Picture a phenylalanine on a strand of the target, with a tyrosine, a valine and another phenylalanine from an antibody gathered around it. That is the heart of our site, on a retrovirus-related pol polyprotein from transposon gypsy of Plakobranchus ocellatus.

Here is the target: MTLNYFNTEKATTIEVDSSLVGMGASLIQEGRPIAFASKFMTETESRYANIKRELLAVVFALERFHTYVYGKHVTIFSDHKPLENIQYKNLAKAPPRLQRLLLRIQPYNSKQTWKRHDLC

And here is our starting antibody Fv: VH: QVQLVESGGGLVKPGGSLRLSCVSSGFTFGDYMMSWVRQAPGGGLEWVANIYEGGDVKYYVDSVKGRFTSSRDNTKNSLFLQLNSLRAEDTGIYYCTRDLSYGDNWGQGTLVTVSS VL: DVVLTQSPLSLPVILGQPASISCRSSQSVKRMFGDNLLNWFQQRPGQSPRRLIYKASNRASGVPERFSGSGSGTDFTLEISRVEAEDVGIYYCMQSRYFLYTFGQGTKVEIK

In silico complex, binder last:
């Protein structure tokens, strides 16, 4: 697959994924990939609950693609629907186990959305 | 029961315009990405567009970029496709689908014929 | 963009015999840490398409057990273990791994 060049004037999207072994992210414009990134989970991270691992993948993607996305609106796609429902207006009301990850997301102008419904 | 009903197809001359609609029921429309898929005479399916839940993120096949625009009104459970600058190769049956990545539900289609 | 190539494009079959359709992708359709996002659809004459298989090998609800999917990465197969008259139609593979979805050309299945 040929990677496309980044254009500062086009809408920007990130796709994230996670598993017990790692996390991956793609930087997307016009439905085509610009960059990819991945990272293995540490032993500690692999033991996180599913929701926390998905949130960690979002943090990873934003920080890895910082120079592309900081200061502009970015939509983040994930497969975990509850991510849309845990973006708290008041960080202190978020579950304590998620608060540090949510703090790392706050510098970005991001919106999370659910890309797919899992059929089971 | 999930239902998707397309409408707005018809006969139009090259360069003309049509507006397709898809009215849905039986599910929470605002929770799902929606797709448009078309089928040329003689077969062949082609994905045309995806539009995500909020309507802000949209993707199109290259052959229709700049000519077609998808939109949605989640309060009316309605999906739209504006077809502009129509060409003969746009002729076909246009289907709306719920969440095509998992191949859920398809409407019955609406026929668009572009002929001089 | 991802090109899906089906083989064969025309498949005459004998009732009660097995049938097999191949789909080859120009790029891997596997998520980095997840499933192969390769789908199979069936379109019977005069009907809208319906899903048979999702994530390469999972049968959709209501799909008979005689249909099975297999494969990974770039090479995928749809198998019908015992063809029935109602299986006549056109079969399509589709990838949904990338945001710009693509279909294969279709395989027309018909009874000899």
């Amino acid at each position: 697959m040929t990677l496309n060049y980044f254009n500062t004037e086009k809408a920007t999207t990130i796709e994230v994924d996670s598993s017990l072994v790692g996390m991956g992210a793609s930087l997307i414009q016009e439905g085509r990939p610009i960059a990819f990134a991945s990272k293995f989970m540490t032993e500690t991270e692999s033991r996180y609950a599913n929701i926390k691992r998905e949130l960690l993948a979002v943090v990873f993607a934003l920080e890895r693609f910082h120079t592309y996305v900081y200061g502009k609106h970015v939509t983040i796609f994930s497969d975990h629907k509850p991510l849309e429902n845990i973006q708290y207006k008041n960080l202190a009301k978020a579950p304590p186990r998620l608060q540090r990850l949510l703090l790392r997301i706050q510098p970005y102008n991001s919106k999370q959305t659910w890309k797919r419904h899992d059929l089971c | 029961q999930v239902q998707l009903v397309e409408s707005g197809g018809g006969l139009v001359k090259p360069g003309g315009s049509l507006r397709l609609s898809c009215v849905s029921s039986g599910f929470t429309f605002g929770d799902y990405m929606m797709s448009w898929v078309r089928q040329a005479p003689g077969g062949g399916l082609e994905w045309v567009a995806n539009i995500y839940e909020g309507g802000d993120v949209k993707y199109y096949v290259d052959s229709v970029k700049g000519r077609f625009t998808s939109s949605r009104d989640n309060t009316k459970n309605s999906l739209f496709l504006q077809l502009n600058s129509l060409r003969a190769e746009d002729t076909g049956i246009y289907y709306c689908t719920r969440d095509l990545s998992y191949g859920d539900n398809w409407g019955q289609g609406t026929l668009v014929t572009v002929s001089s | 963009d991802v090109v899906l190539t089906q083989s064969p494009l025309s498949l005459p079959v004998i009732l009660g015999q097995p049938a097999s359709i191949s789909c080859r992708s120009s790029q891997s359709v596997k998520r980095m840490f997840g499933d192969n996002l390769l789908n199979w659809f069936q379109q019977r004459p005069g009907q809208s398409p319906r899903r048979l298989i999702y994530k390469a090998s999972n049968r959709a609800s209501g799909v008979p057990e005689r249909f099975s999917g297999s494969g990974s990465g770039t090479d995928f197969t749809l198998e019908i273990s015992r063809v029935e008259a109602e299986d006549v139609g056109i079969y399509y593979c589709m990838q949904s791994r990338y945001f710009l979805y693509t279909f294969g050309q279709g395989t027309k299945v018909e009874i000899k």

Every structure and binding effect you will meet is predicted by computation, not measured at the bench. Residues marked HC or LC belong to the binder's heavy or light chain, numbered sequentially along each; all others are the target's. Each trial is compared with the working design, the best so far.

## Trial 1

We begin with HC D31N and Y32S in CDR-H1, and LC R31N in CDR-L1. HC Asp31 grazes His117, HC Tyr32 rests against it, and LC Arg31 forms salt bridges with Asp17 and Asp79. When you put these into the binder, predicted affinity falls sharply. No reliable pose emerges. Removing a positive charge beside those aspartates is a plausible cause, though the replacements come together.

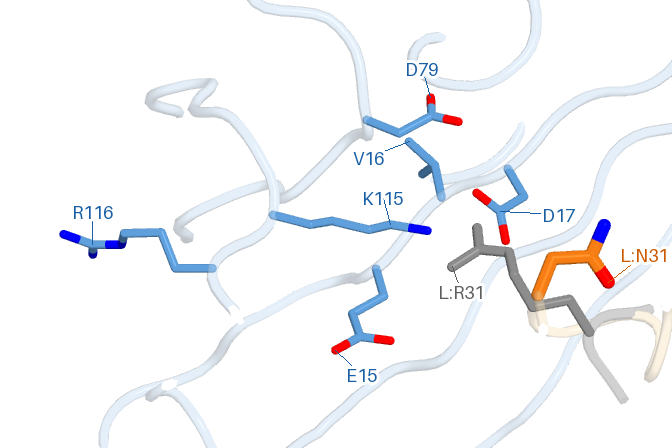
LC R31N near Asp17, Asp79 and Arg116; in close-ups, old side chains are gray, new ones orange and target residues blue. Only one of the repeated predictions is pictured each time, with dashes for its possible hydrogen bonds; a bond that most other predictions lack is treated as absent in the text.

## Trial 2

In CDR-H2, HC Glu53 brushes Thr113 and Trp114, while HC Tyr59 hydrogen-bonds to Thr13 and lies against Glu30 and Gly31. LC Leu37 just reaches Arg116. HC E53W, HC Y59L and LC L37D — predicted call: far worse. The complex cannot be placed with confidence. Tryptophan may be too bulky here, or the tyrosine's ring may be missed.

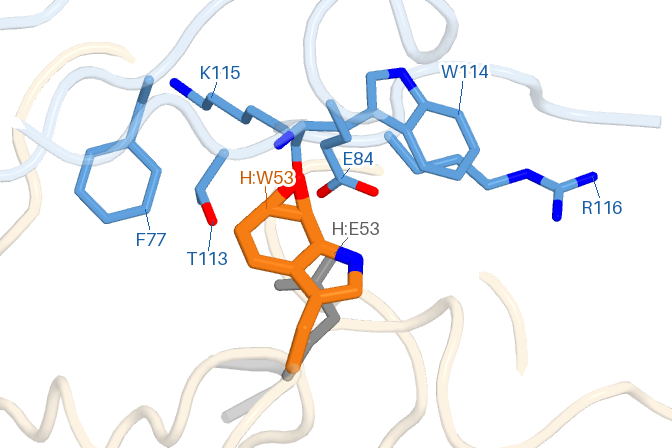
HC E53W beside Thr113 and Trp114.

## Trial 3

Now LC F33Y, S96N and F99N. LC Phe33 in CDR-L1 covers Ser19 and Val21 through Gly24. In CDR-L3, LC Ser96 skims Arg116, and LC Phe99 nestles among Glu15, Ile28, Gly31, Phe77 and Lys115. Following these replacements, the binder is expected to bind far less tightly. We get no trustworthy pose; a small, polar asparagine probably cannot fill the phenylalanine's niche.

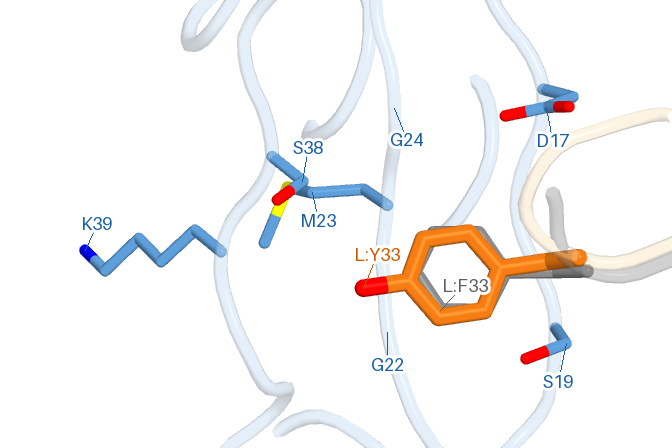
LC F33Y near Ser19, Gly22, Met23 and Gly24.

## Trial 4

HC Y32N changes the ring on His117, LC F33H the ring over Gly22 to Gly24, and LC F99D the ring beside Ile28 and Phe77. Put these in, and modelled affinity drops steeply. The binding arrangement becomes uncertain. One suspect is the aspartate, which would bring negative charge near Glu15 and into hydrophobic company.

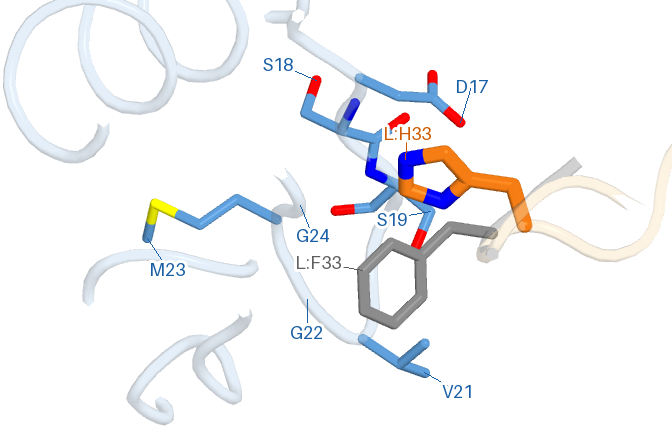
LC F33H, laid onto the earlier design's pose, near Val21, Gly22, Met23 and Gly24.

## Trial 5

HC Tyr32 leans on His117, LC Phe99 on Ile28 and Phe77, and neighbouring LC Leu100 on Gly31 and Arg32. HC Y32F, LC F99E and LC L100F — computed call: much worse. There is no dependable pose to inspect. Glutamate presumably shares aspartate's difficulty, and the larger ring next door may crowd the target.

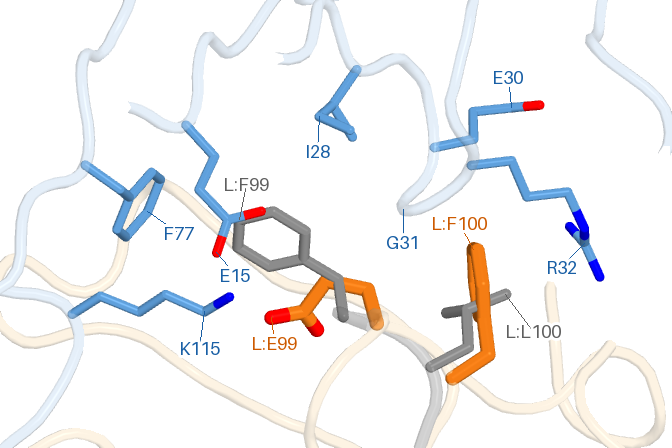
LC F99E and L100F, laid onto the earlier design's pose, near Glu15, Ile28, Arg32 and Phe77.

## Trial 6

Next come HC D31E, HC Y52M and LC Y54R. HC Asp31 hardly meets His117, HC Tyr52 in CDR-H2 presses on Phe77, and framework LC Tyr54 has no lasting contact. With these replacements, the binder is predicted to bind less tightly.

HC Glu31 gains a salt bridge with Lys81, HC Met52 still meets Phe77, and LC Arg54 finds no partner. Elsewhere, HC Glu53 hydrogen-bonds to Thr113, but HC Val57 leaves Phe77 and HC Tyr102 leaves Arg116 and Leu119. The lost packing may outweigh the polar gains.

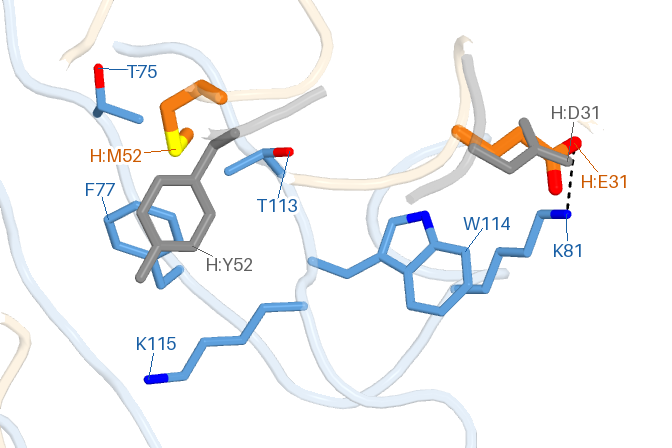
HC Y52M and D31E with Phe77, Lys81 and Lys115.

## Trial 7

We try HC D31N at the fringe of His117, LC Y98T where CDR-L3 touches Met1, and LC F99Y in the niche by Phe77. When you make these replacements, predicted affinity falls.

Neither HC Asn31 nor LC Thr98 holds a contact. LC Tyr99 hydrogen-bonds to Glu15 and keeps Ile28 and Gly31, but loses Phe77 and Lys115. LC Gln27 also leaves Met1, and LC Phe33 leaves Val21. Perhaps satisfying the new hydroxyl draws the ring out of position.

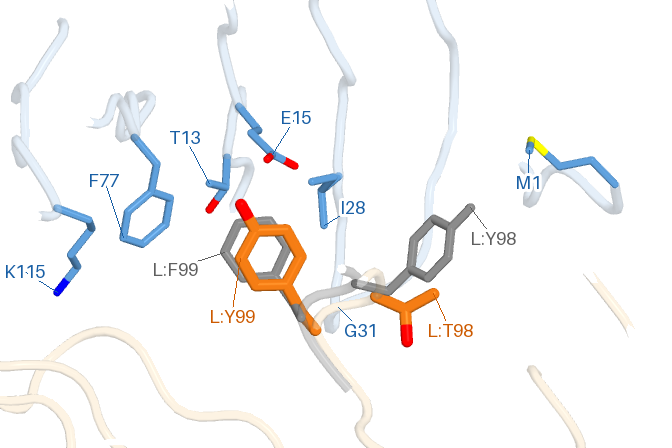
LC F99Y and Y98T with Met1, Glu15, Ile28 and Phe77.

## Trial 8

In CDR-H3, HC Asp99 hydrogen-bonds to the His117 backbone, and HC Tyr102 lies along Arg116 through Leu119. LC Arg97 makes a salt bridge with Glu15. HC D99S, HC Y102F and LC R97W — predicted call: worse.

The pose shifts. HC Ser99 has no steady partner, HC Phe102 keeps only His117, and LC Trp97 settles on Met1, which LC Gln27 leaves. LC Tyr98 gains Ser26 and Ile28, while LC Phe99 loses Glu15 and Ile28. The missing salt bridge may have helped hold CDR-L3 in register.

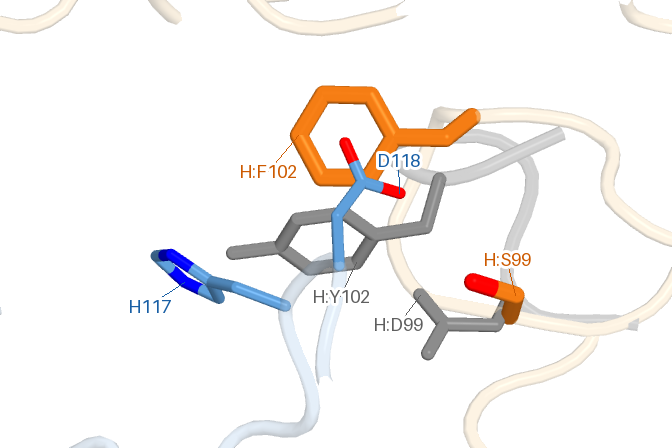
HC Y102F and D99S near His117 and Asp118, with the old binder laid onto the new pose.

## Trial 9

HC Y32E and D99V alter residues that contact His117, and LC L100G alters the leucine on Gly31 and Arg32. After these replacements, expect much weaker binding in the model. No convincing complex forms. Glycine offers no side chain for packing and may loosen CDR-L3, though we cannot separate its effect.

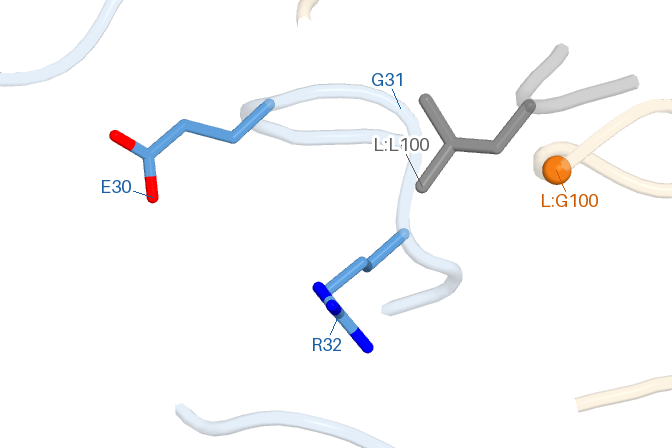
LC L100G beside Glu30, Gly31 and Arg32.

## Trial 10

Consider HC E53R, HC V57E and LC R31K. HC Glu53 grazes Thr113 and Trp114, and HC Val57 touches Phe77. LC Arg31 pairs with Asp17 and Asp79 but sits near the like-charged Arg116. When you put these in, predicted affinity rises, and this becomes the working design.

HC Arg53 hydrogen-bonds to Thr113 and lies against Trp114. HC Glu57 keeps Phe77 and takes over the Thr13 hydrogen bond from HC Tyr59. LC Lys31 packs against Asp17 and retains the Asp79 salt bridge, without the close approach to Arg116. Long side chains that both pack and bond may help, as may reduced repulsion; none earns the credit alone.

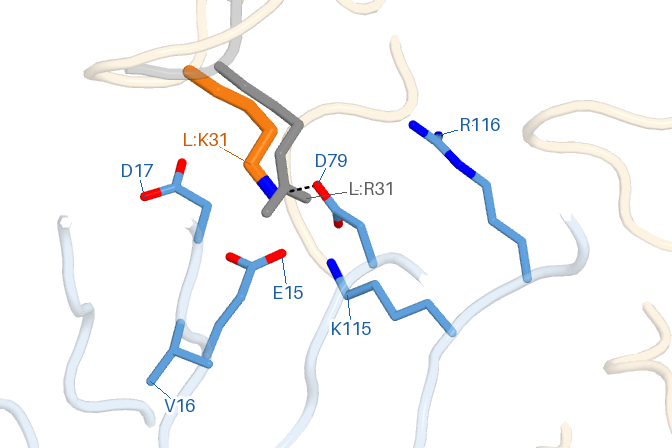
LC R31K among Glu15, Asp17, Asp79 and Arg116.

## Trial 11

HC Tyr52 now touches Phe77 and Lys115. LC Phe33 covers Val21 through Gly24, Ser38 and Phe40, and LC Phe99 occupies its usual niche. HC Y52W, LC F33M and LC F99L — modelled call: far worse. The pose is no longer reliable. All the newcomers can make hydrophobic contacts, so shape probably matters as well.

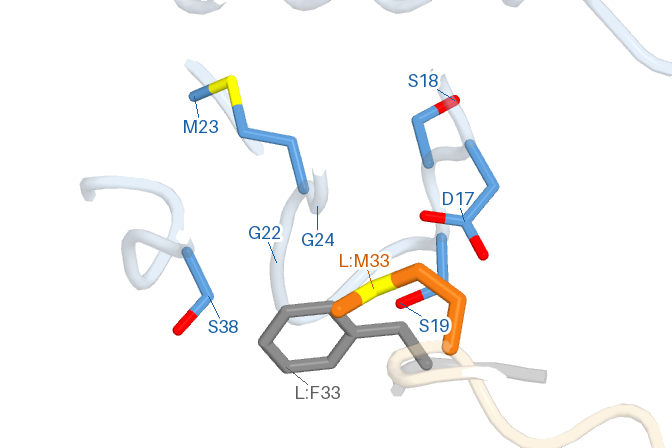
LC F33M near Gly22, Met23, Gly24 and Ser38.

## Trial 12

Now HC M33I, HC E57D and LC L100W. HC Met33 brushes Lys115, HC Glu57 spans Thr13 and Phe77, and LC Leu100 rests on Gly31 and Arg32. Following these replacements, the binder should, by prediction, bind far less tightly. Without a credible pose we can only guess: aspartate may fall short of Thr13, or tryptophan may not fit.

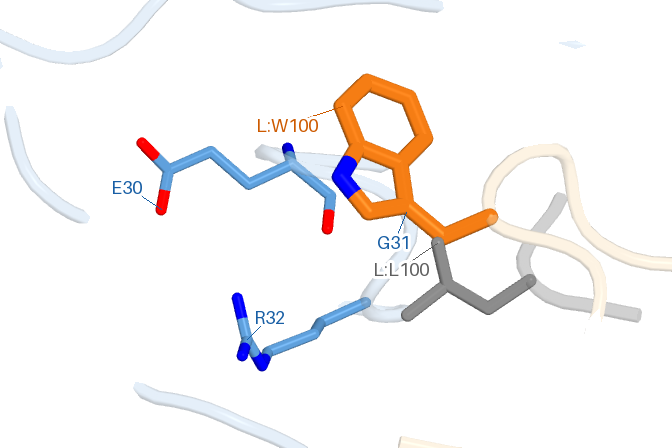
LC L100W beside Glu30, Gly31 and Arg32.

## Trial 13

HC E57N changes the partner of Thr13 and Phe77, HC D99Q a residue now only skimming Arg116 and His117, and LC L100E the leucine against Arg32. Put these into the binder, and computed affinity falls a long way. Its placement is uncertain. Asparagine is also shorter than glutamate, and the new light-chain charge could be repelled by Glu30.

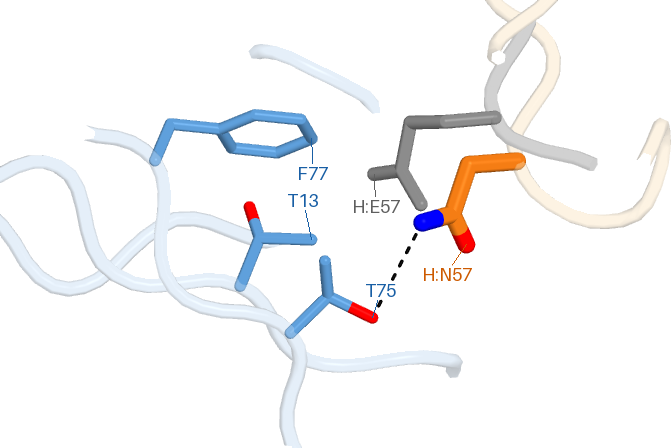
HC E57N with Thr13, Thr75 and Phe77.

## Trial 14

HC Tyr32 rests on His117, HC Ser101 in CDR-H3 just reaches Arg116, and LC Tyr98 touches Met1. HC Y32S, HC S101D and LC Y98F — predicted call: better. We carry these forward.

HC Asp101 packs against Arg116 and forms a salt bridge with it, while framework HC Lys65 gains one with Glu30. HC Ser32 and LC Phe98 make no steady contacts. The new charge pairs are the likeliest explanation, though untested alone. Notice that HC Y32S also appeared in trial 1: a replacement's companions matter.

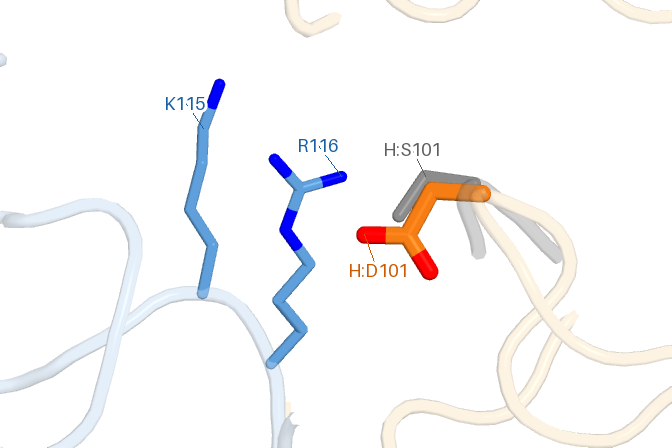
HC S101D beside Lys115 and Arg116.

## What the target wants

The best design overall combines HC Y32S, E53R, V57E and S101D with LC R31K and Y98F. It has a confidently modelled interface and is predicted to bind far better than the start.

Its sequence is: VH: QVQLVESGGGLVKPGGSLRLSCVSSGFTFGDSMMSWVRQAPGGGLEWVANIYRGGDEKYYVDSVKGRFTSSRDNTKNSLFLQLNSLRAEDTGIYYCTRDLDYGDNWGQGTLVTVSS VL: DVVLTQSPLSLPVILGQPASISCRSSQSVKKMFGDNLLNWFQQRPGQSPRRLIYKASNRASGVPERFSGSGSGTDFTLEISRVEAEDVGIYYCMQSRFFLYTFGQGTKVEIK

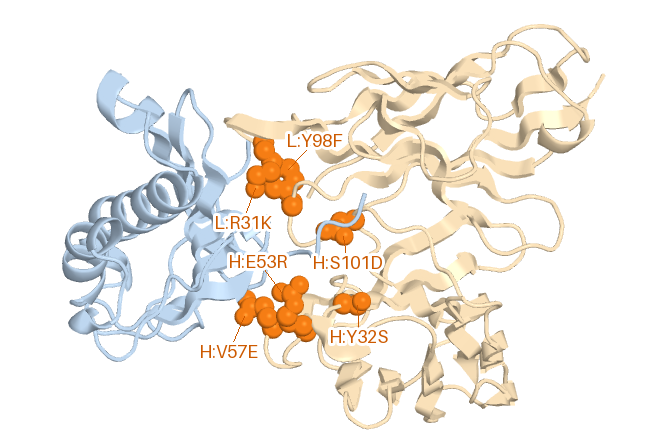
The final complex, with the target pale blue, the binder pale orange and side chains that differ from the start as orange spheres.

The predictions favor keeping the aromatic contacts: LC Phe99 by Ile28 and Phe77, LC Phe33 over the glycine-rich strand, and HC Tyr52 on Phe77. They also favor HC Tyr59 and LC Leu100 around Gly31, and HC Tyr102 against Arg116.

Around that packing, they favor matched charges: LC Lys31 facing Glu15, Asp17 and Asp79, LC Arg97 facing Glu15, HC Asp101 facing Arg116, and framework HC Asp62 and LC Asp1 facing Arg32. Long polar side chains suit CDR-H2, where HC Glu57 reaches Thr13 and HC Arg53 ends up bonding to the Trp114 backbone. Packing on Met1 and His117 looks dispensable.

Remembering that every trial bundles replacements, the predictions argue against polar, acidic or reshaped substitutes for the light-chain phenylalanines at 33 and 99, shortening HC Glu57, resizing or charging LC Leu100, and removing the positive charges that face the target's acidic patch.